Scientist: The target is RecO, a DNA repair protein from Streptomyces coelicolor, possibly just one domain of it.

Target sequence: MSLFRDDGIVLRTQKLGEADRIITLLTRGHGRVRAVARGVRRTKSKFGARLEPFSHVDVQFFSKGSELVGRGLPLCTQSETIAPYGGGIVTDYARYTAGTAMLETAERFTDHEGEPAVQQYLLLVGALRTLARGEHAPTLVLDAFLLRSLAVNGYAPTFGDCAKCGMPGPNRFFSVGSGGSVCVDCRVPGSVVPSPQALELLGALLTGDWGTADAAEPRYVREGSGLVSAYLHWHLERGLRSLRYVEK

Starting minibinder: QNFFRKIIRAFFRLFVRVIRPLGLKNIDFKSDDNPEDVLLIFFYAQDNIDEFFDDDDPEEARLIRSLLRSLLRSLFRRLRRRRRRRRRR

What is the site like?

Colleague: Mostly helices and loops, with a greasy patch around target L122, L123 and V152 and arginines at R129, R133 and R148. The binder approaches mainly through its second and third helices. All structures and outcomes here are computational predictions, and none has been confirmed by experiment.

Scientist: Take S74E, R83Q and R88Q in the binder's third helix. S74 has no steady contact, R83 hydrogen-bonds to the backbone of target A156, and R88 grazes target K164. Is predicted binding better afterward, or not?

Colleague: Better, yes, and this design becomes the current lead. E74 stays clear, Q83 brushes target G154 and A156, and Q88 still grazes K164. Less positive charge may suit an arginine-rich target, but no single mutation can take the credit.

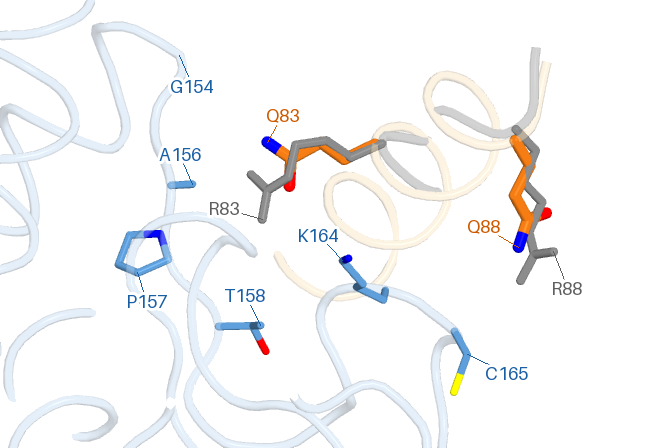
R83Q and R88Q near target G154, A156 and K164, with old side chains gray, new ones orange and target residues blue. Only one of the repeated predictions is pictured each time, with dashes for its possible hydrogen bonds; the discussion ignores those that don't recur across predictions.

Scientist: Nearby, binder R87 lightly touches target A163 and S178. Tell me plainly whether R87M helps or harms predicted binding.

Colleague: Neither, really, so R87 stays. Methionine finds no steady partner, which suggests those light contacts contribute little.

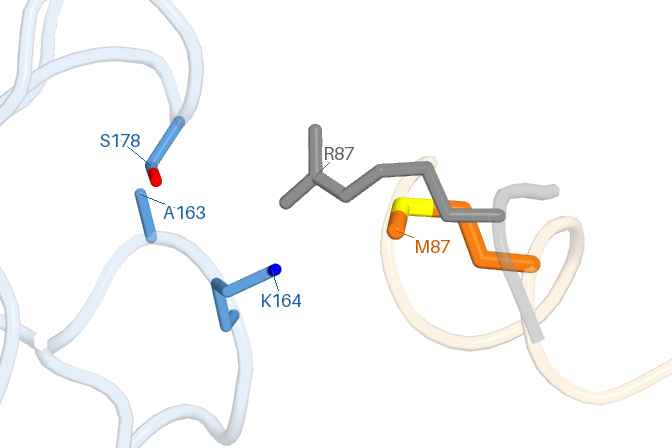
R87M beside target A163, K164 and S178.

Scientist: L40, in the binder's second helix, rests against target Q119, L122 and L123. True or false: L40V makes it a weaker binder in the model.

Colleague: False, it is predicted to be stronger, and we keep it. Valine touches target Q119, L122 and V152, while binder D47 and D50 gain polar contacts with target R129. The shorter side chain may let the helix settle more snugly.

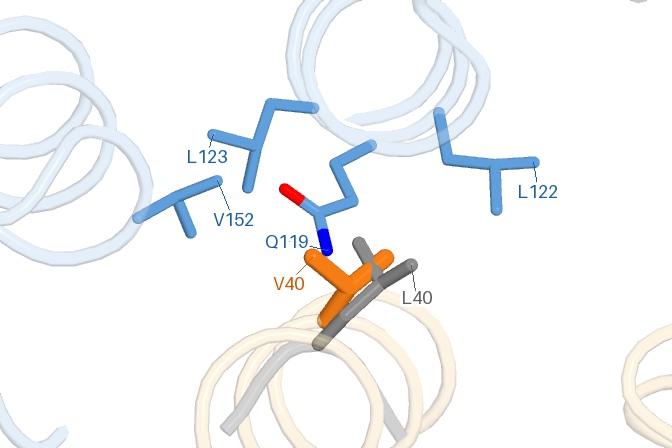
L40V among target Q119, L122, L123 and V152.

Scientist: Along that helix, binder D50 forms salt bridges with target R129 and R133. Is D50S harmful or helpful?

Colleague: Neither, the prediction suggests, so D50 stays. Serine loses both bridges, but binder N48 gains a hydrogen bond to R129. That may compensate, and exposed salt bridges often add little because water competes for the charges.

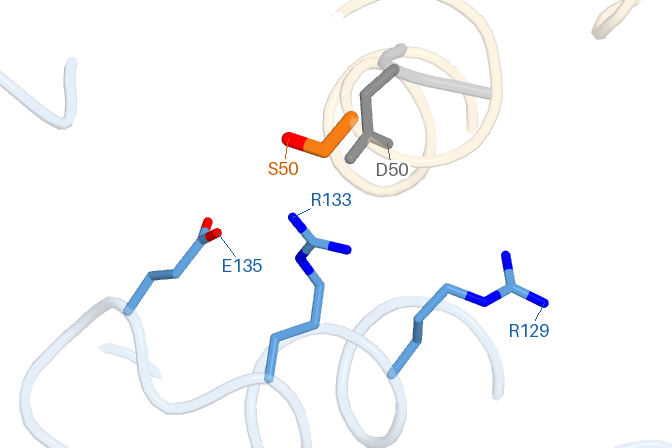
D50S near target R129, R133 and E135.

Scientist: Binder Q88 only skims target K164. Does restoring arginine with Q88R reduce binding?

Colleague: No, predicted binding holds, and the current lead keeps Q88. Arginine skims target K164 and C165. This position seems tolerant, so the earlier gain more likely involves S74E or R83Q.

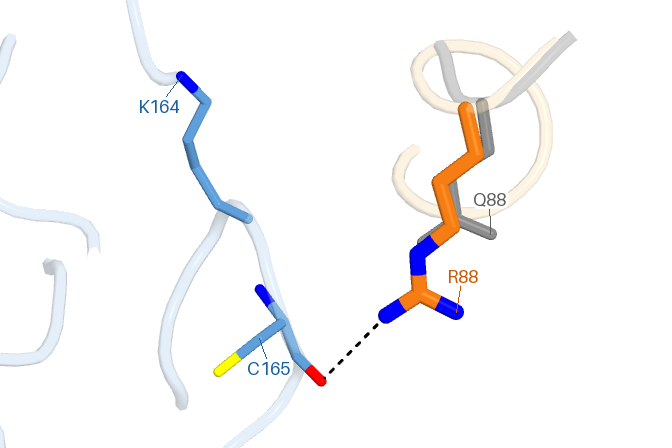
Q88R beside target K164 and C165.

Scientist: Consider F43E with Q83L. Binder F43 lies against target L123, R148 and V152, and Q83 hydrogen-bonds to the backbone of target G154. Is predicted binding better, or not?

Colleague: Not. It's far worse, with no reliable placement of the binder, so both are dropped. Glutamate probably puts a charge into greasy surroundings, and leucine's side chain cannot hydrogen-bond. Either could be responsible.

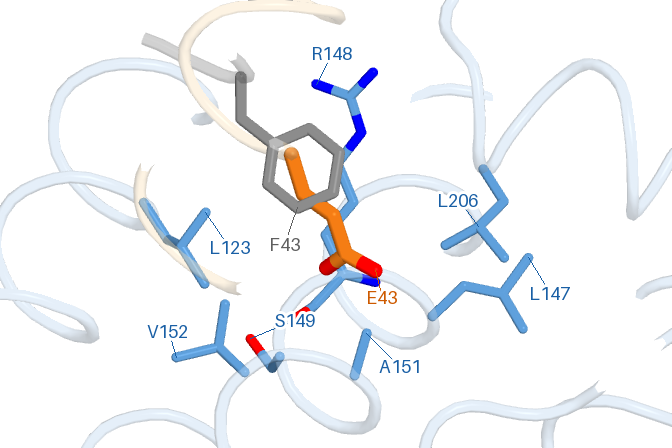
F43E laid onto the earlier design's pose, near target L123, R148, A151 and V152.

Scientist: Now pair F43L with E36P, in the loop before the second helix. Binder E36 touches target V152, and F43 sits as before. Plainly, does the pair help or harm?

Colleague: It helps predicted binding, giving a new current lead. P36 touches target Q119, L43 meets target R148 and T207, and binder L24 reaches target L122. Proline may stiffen the loop, and leucine may fit more easily than a ring, though this design cannot separate the two.

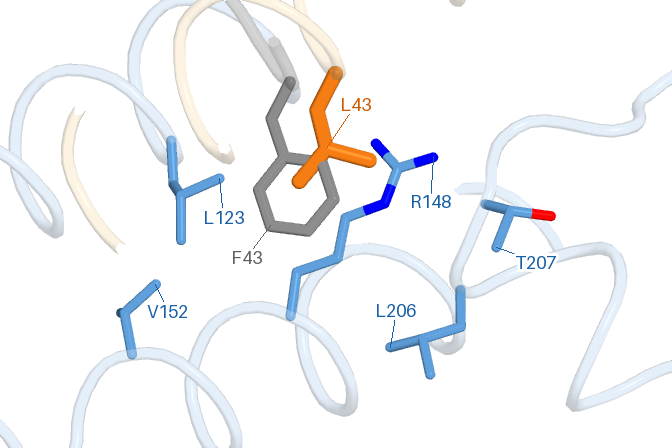
F43L among target L123, R148, V152, L206 and T207.

Scientist: In the third helix, binder L79 nestles against target A151 and A156. R80 lies along target A156, P157 and T158, hydrogen-bonding to the P157 backbone. True or false: L79S with R80E weakens predicted binding.

Colleague: True, it becomes much weaker, and neither is kept. Serine scarcely reaches A156, and glutamate touches only T158. Reduced hydrophobic contact and the missing hydrogen bond could both matter, since glutamate cannot donate to a backbone carbonyl as arginine can.

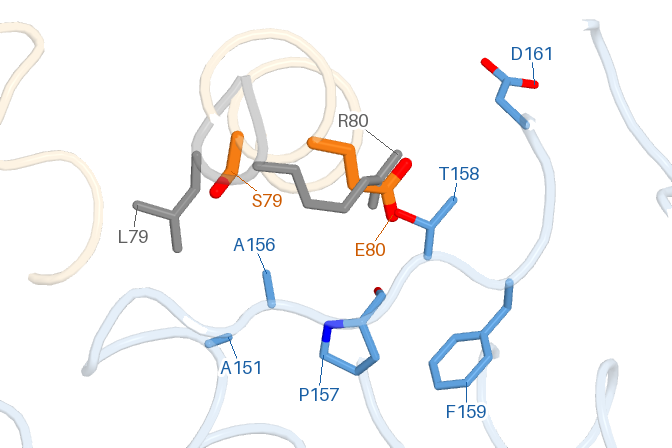
L79S and R80E near target A151, A156, P157 and T158.

Scientist: Binder Q46 hydrogen-bonds to the backbone of target T207 and touches G208, while binder R73 and R77 graze target T207 and D161, respectively. Are Q46D, R73K and R77F together harmful or helpful?

Colleague: Very harmful, apparently: the prediction no longer settles on a pose, so all are discarded. I suspect Q46D, since aspartate is shorter and lacks glutamine's hydrogen-bond donor, but the other mutations could contribute.

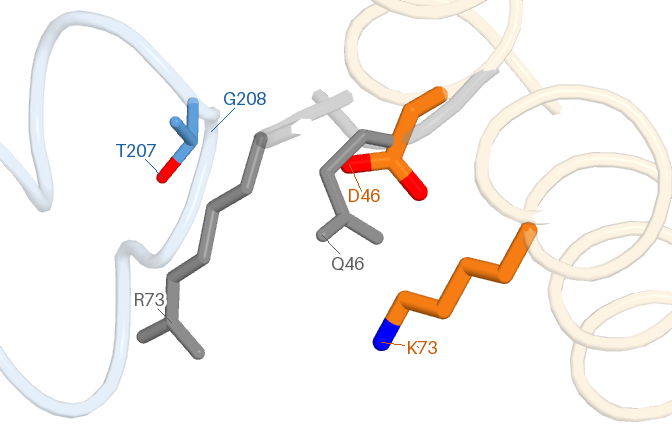
Q46D and R73K beside target T207 and G208.

Scientist: Early in the second helix, binder D37 hydrogen-bonds to target Q119. Does D37N reduce binding?

Colleague: No, computed binding holds, and D37 stays. Asparagine makes that hydrogen bond too, so the charge seems unnecessary here.

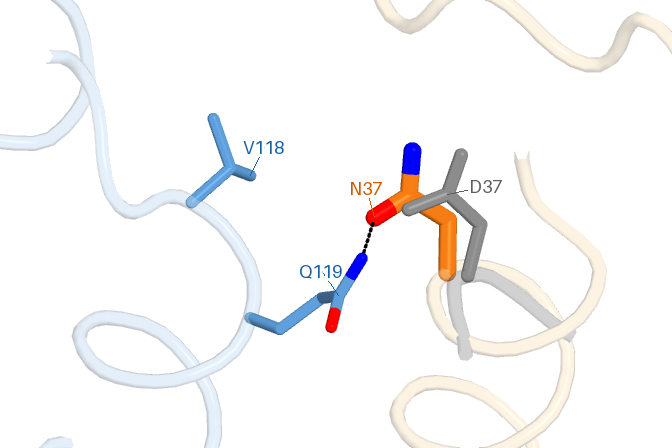
D37N near target V118 and Q119.

Scientist: Take Q46R, D47R and R69L. Binder Q46 holds the target's T207 backbone, D47 forms a salt bridge with target R148 and hydrogen-bonds to W210, and binder R69 pairs with target D209. Is predicted binding better, or not?

Colleague: Not. It's far worse, with no dependable pose, and the current lead stands. D47R would face R148 with a like charge, R69L removes a salt bridge, and Q46R adds bulk. Their separate costs are unknown.

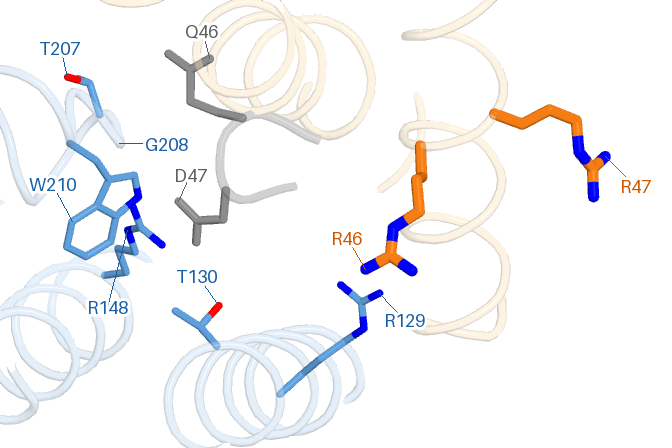
Q46R and D47R laid onto the earlier design's pose, near target R148, T207, G208 and W210.

Scientist: Binder L43 touches target R148 and T207. Tell me plainly whether going back with L43F, while keeping P36, helps or harms.

Colleague: It harms predicted binding, so leucine stays. The ring returns to target L123, R148 and V152, but the pose shifts, and binder L24 and P36 lose target L122 and Q119. This isolates leucine's advantage over phenylalanine, probably a matter of how the whole binder seats.

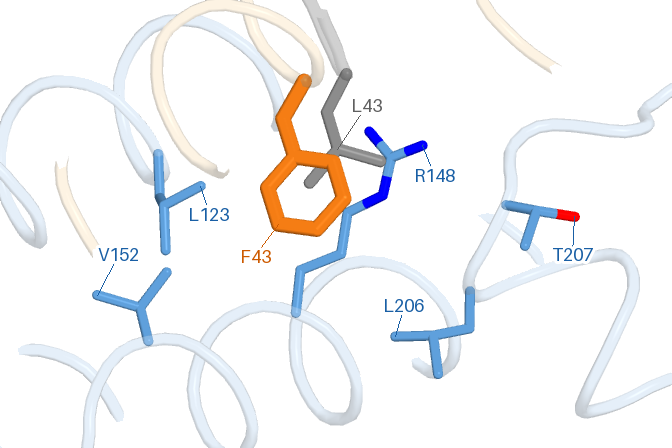
L43F among target L123, R148, V152 and T207.

Scientist: Binder R80 still runs along target A156 to T158, bonded to the P157 backbone. True or false: R80L alone makes a weaker binder.

Colleague: True, far weaker as modelled, so R80 stays. Leucine touches target L206 instead, and binder V40, L43 and Y44 each lose a contact. Neither leucine nor the earlier glutamate keeps the backbone bond, so arginine's reach and hydrogen bonding probably anchor this helix.

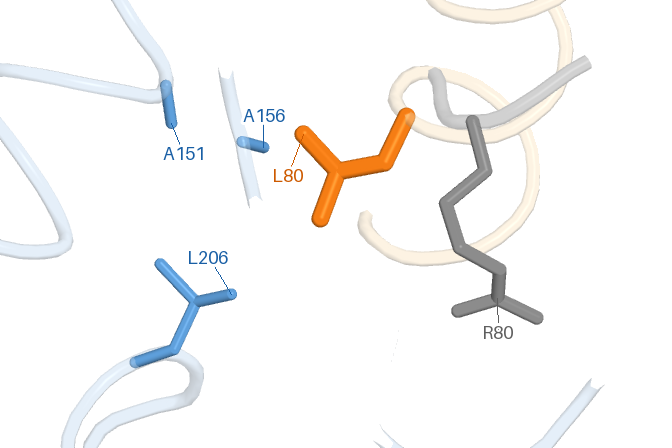
R80L near target A151, A156 and L206, with the old binder laid onto the new pose.

Scientist: In the binder's first helix, L22 hydrogen-bonds through its backbone to target R28. In the third, L79 contacts target A151 and A156. Is L22N with L79I harmful or helpful?

Colleague: Helpful, by prediction, and both enter the current lead. N22 lies against target R28 and V118, binder P21 takes over the backbone bond, and binder V18 reaches target L122. I79 only brushes A156. Better seating of the first helix may explain the gain, but neither mutation is isolated.

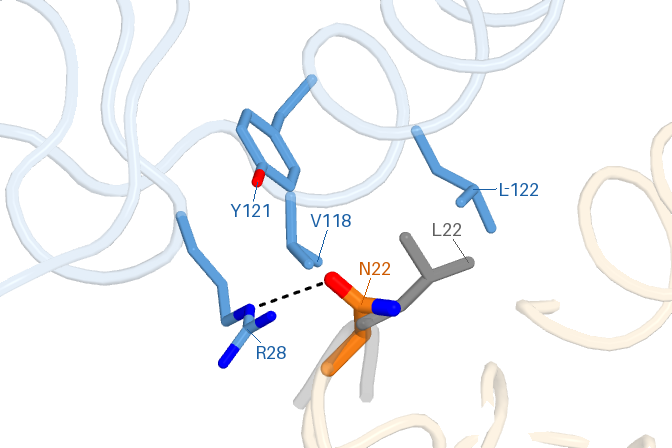
L22N near target R28, V118, Y121 and L122, with the old binder laid onto the new pose.

Scientist: Binder I19, in the first helix, and R89, at the tail, have no steady target contacts. Does I19G with R89Q reduce binding?

Colleague: Yes, it reduces predicted binding, so both are dropped. Neither new residue engages the target, and binder N22 loses target V118. Direct contacts explain little here, though glycine may loosen the helix or the binder's core.

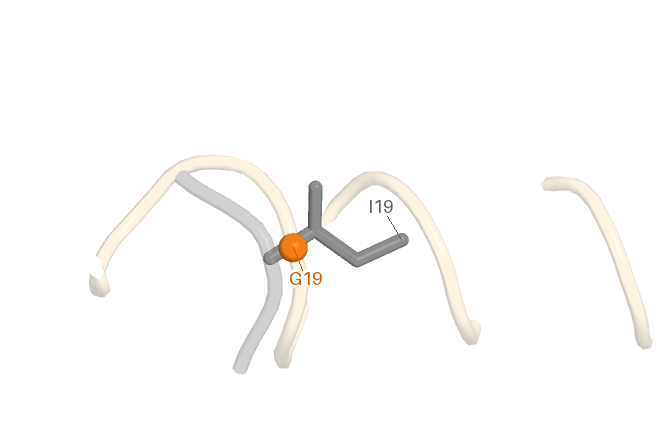
I19G, with no target residue close enough to be drawn.

Scientist: Which design is best overall?

Colleague: The one carrying L22N, E36P, L40V, F43L, S74E, L79I, R83Q and R88Q. Its predicted binding is far better than the starting design's, and its interface is modelled with confidence.

Final sequence: QNFFRKIIRAFFRLFVRVIRPNGLKNIDFKSDDNPPDVLVIFLYAQDNIDEFFDDDDPEEARLIRSLLRSLLRELFRRIRRRQRRRRQR

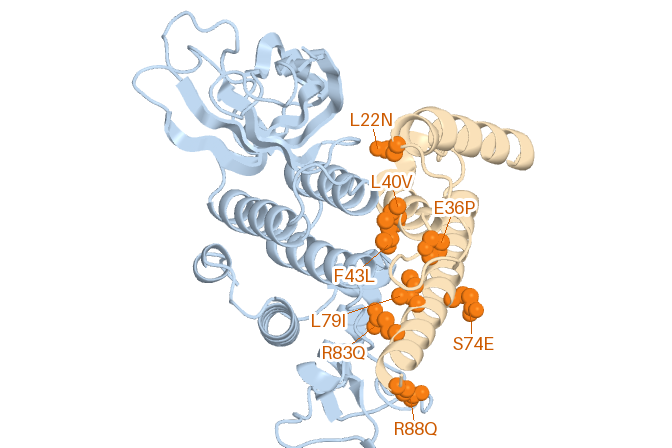
The final complex, with the target pale blue, the binder pale orange and side chains that differ from the start as orange spheres.

Scientist: What does this target want from a binder?

Colleague: The predictions favor modest aliphatic side chains in the second helix: valine at binder 40 against target L122 and L123, and leucine at 43 against target R148. The clearest polar requirement is binder R80, bonded to the target's P157 backbone.

They also favor keeping binder Q46 at the target's T207 backbone, D47 at target R148 and W210, and R69 by target D209, although those change only in groups. Binder Y44 and F76 add aromatic packing and E51 pairs with target R129 and R133, all untested by mutation. Binder 37, 50, 87 and 88 tolerate the substitutions tried.

The predictions argue against phenylalanine at binder 43 and leucine at 80. With less certainty, they discourage acids at 43, 46 or 80, arginine at 47, serine at 79 and glycine at 19.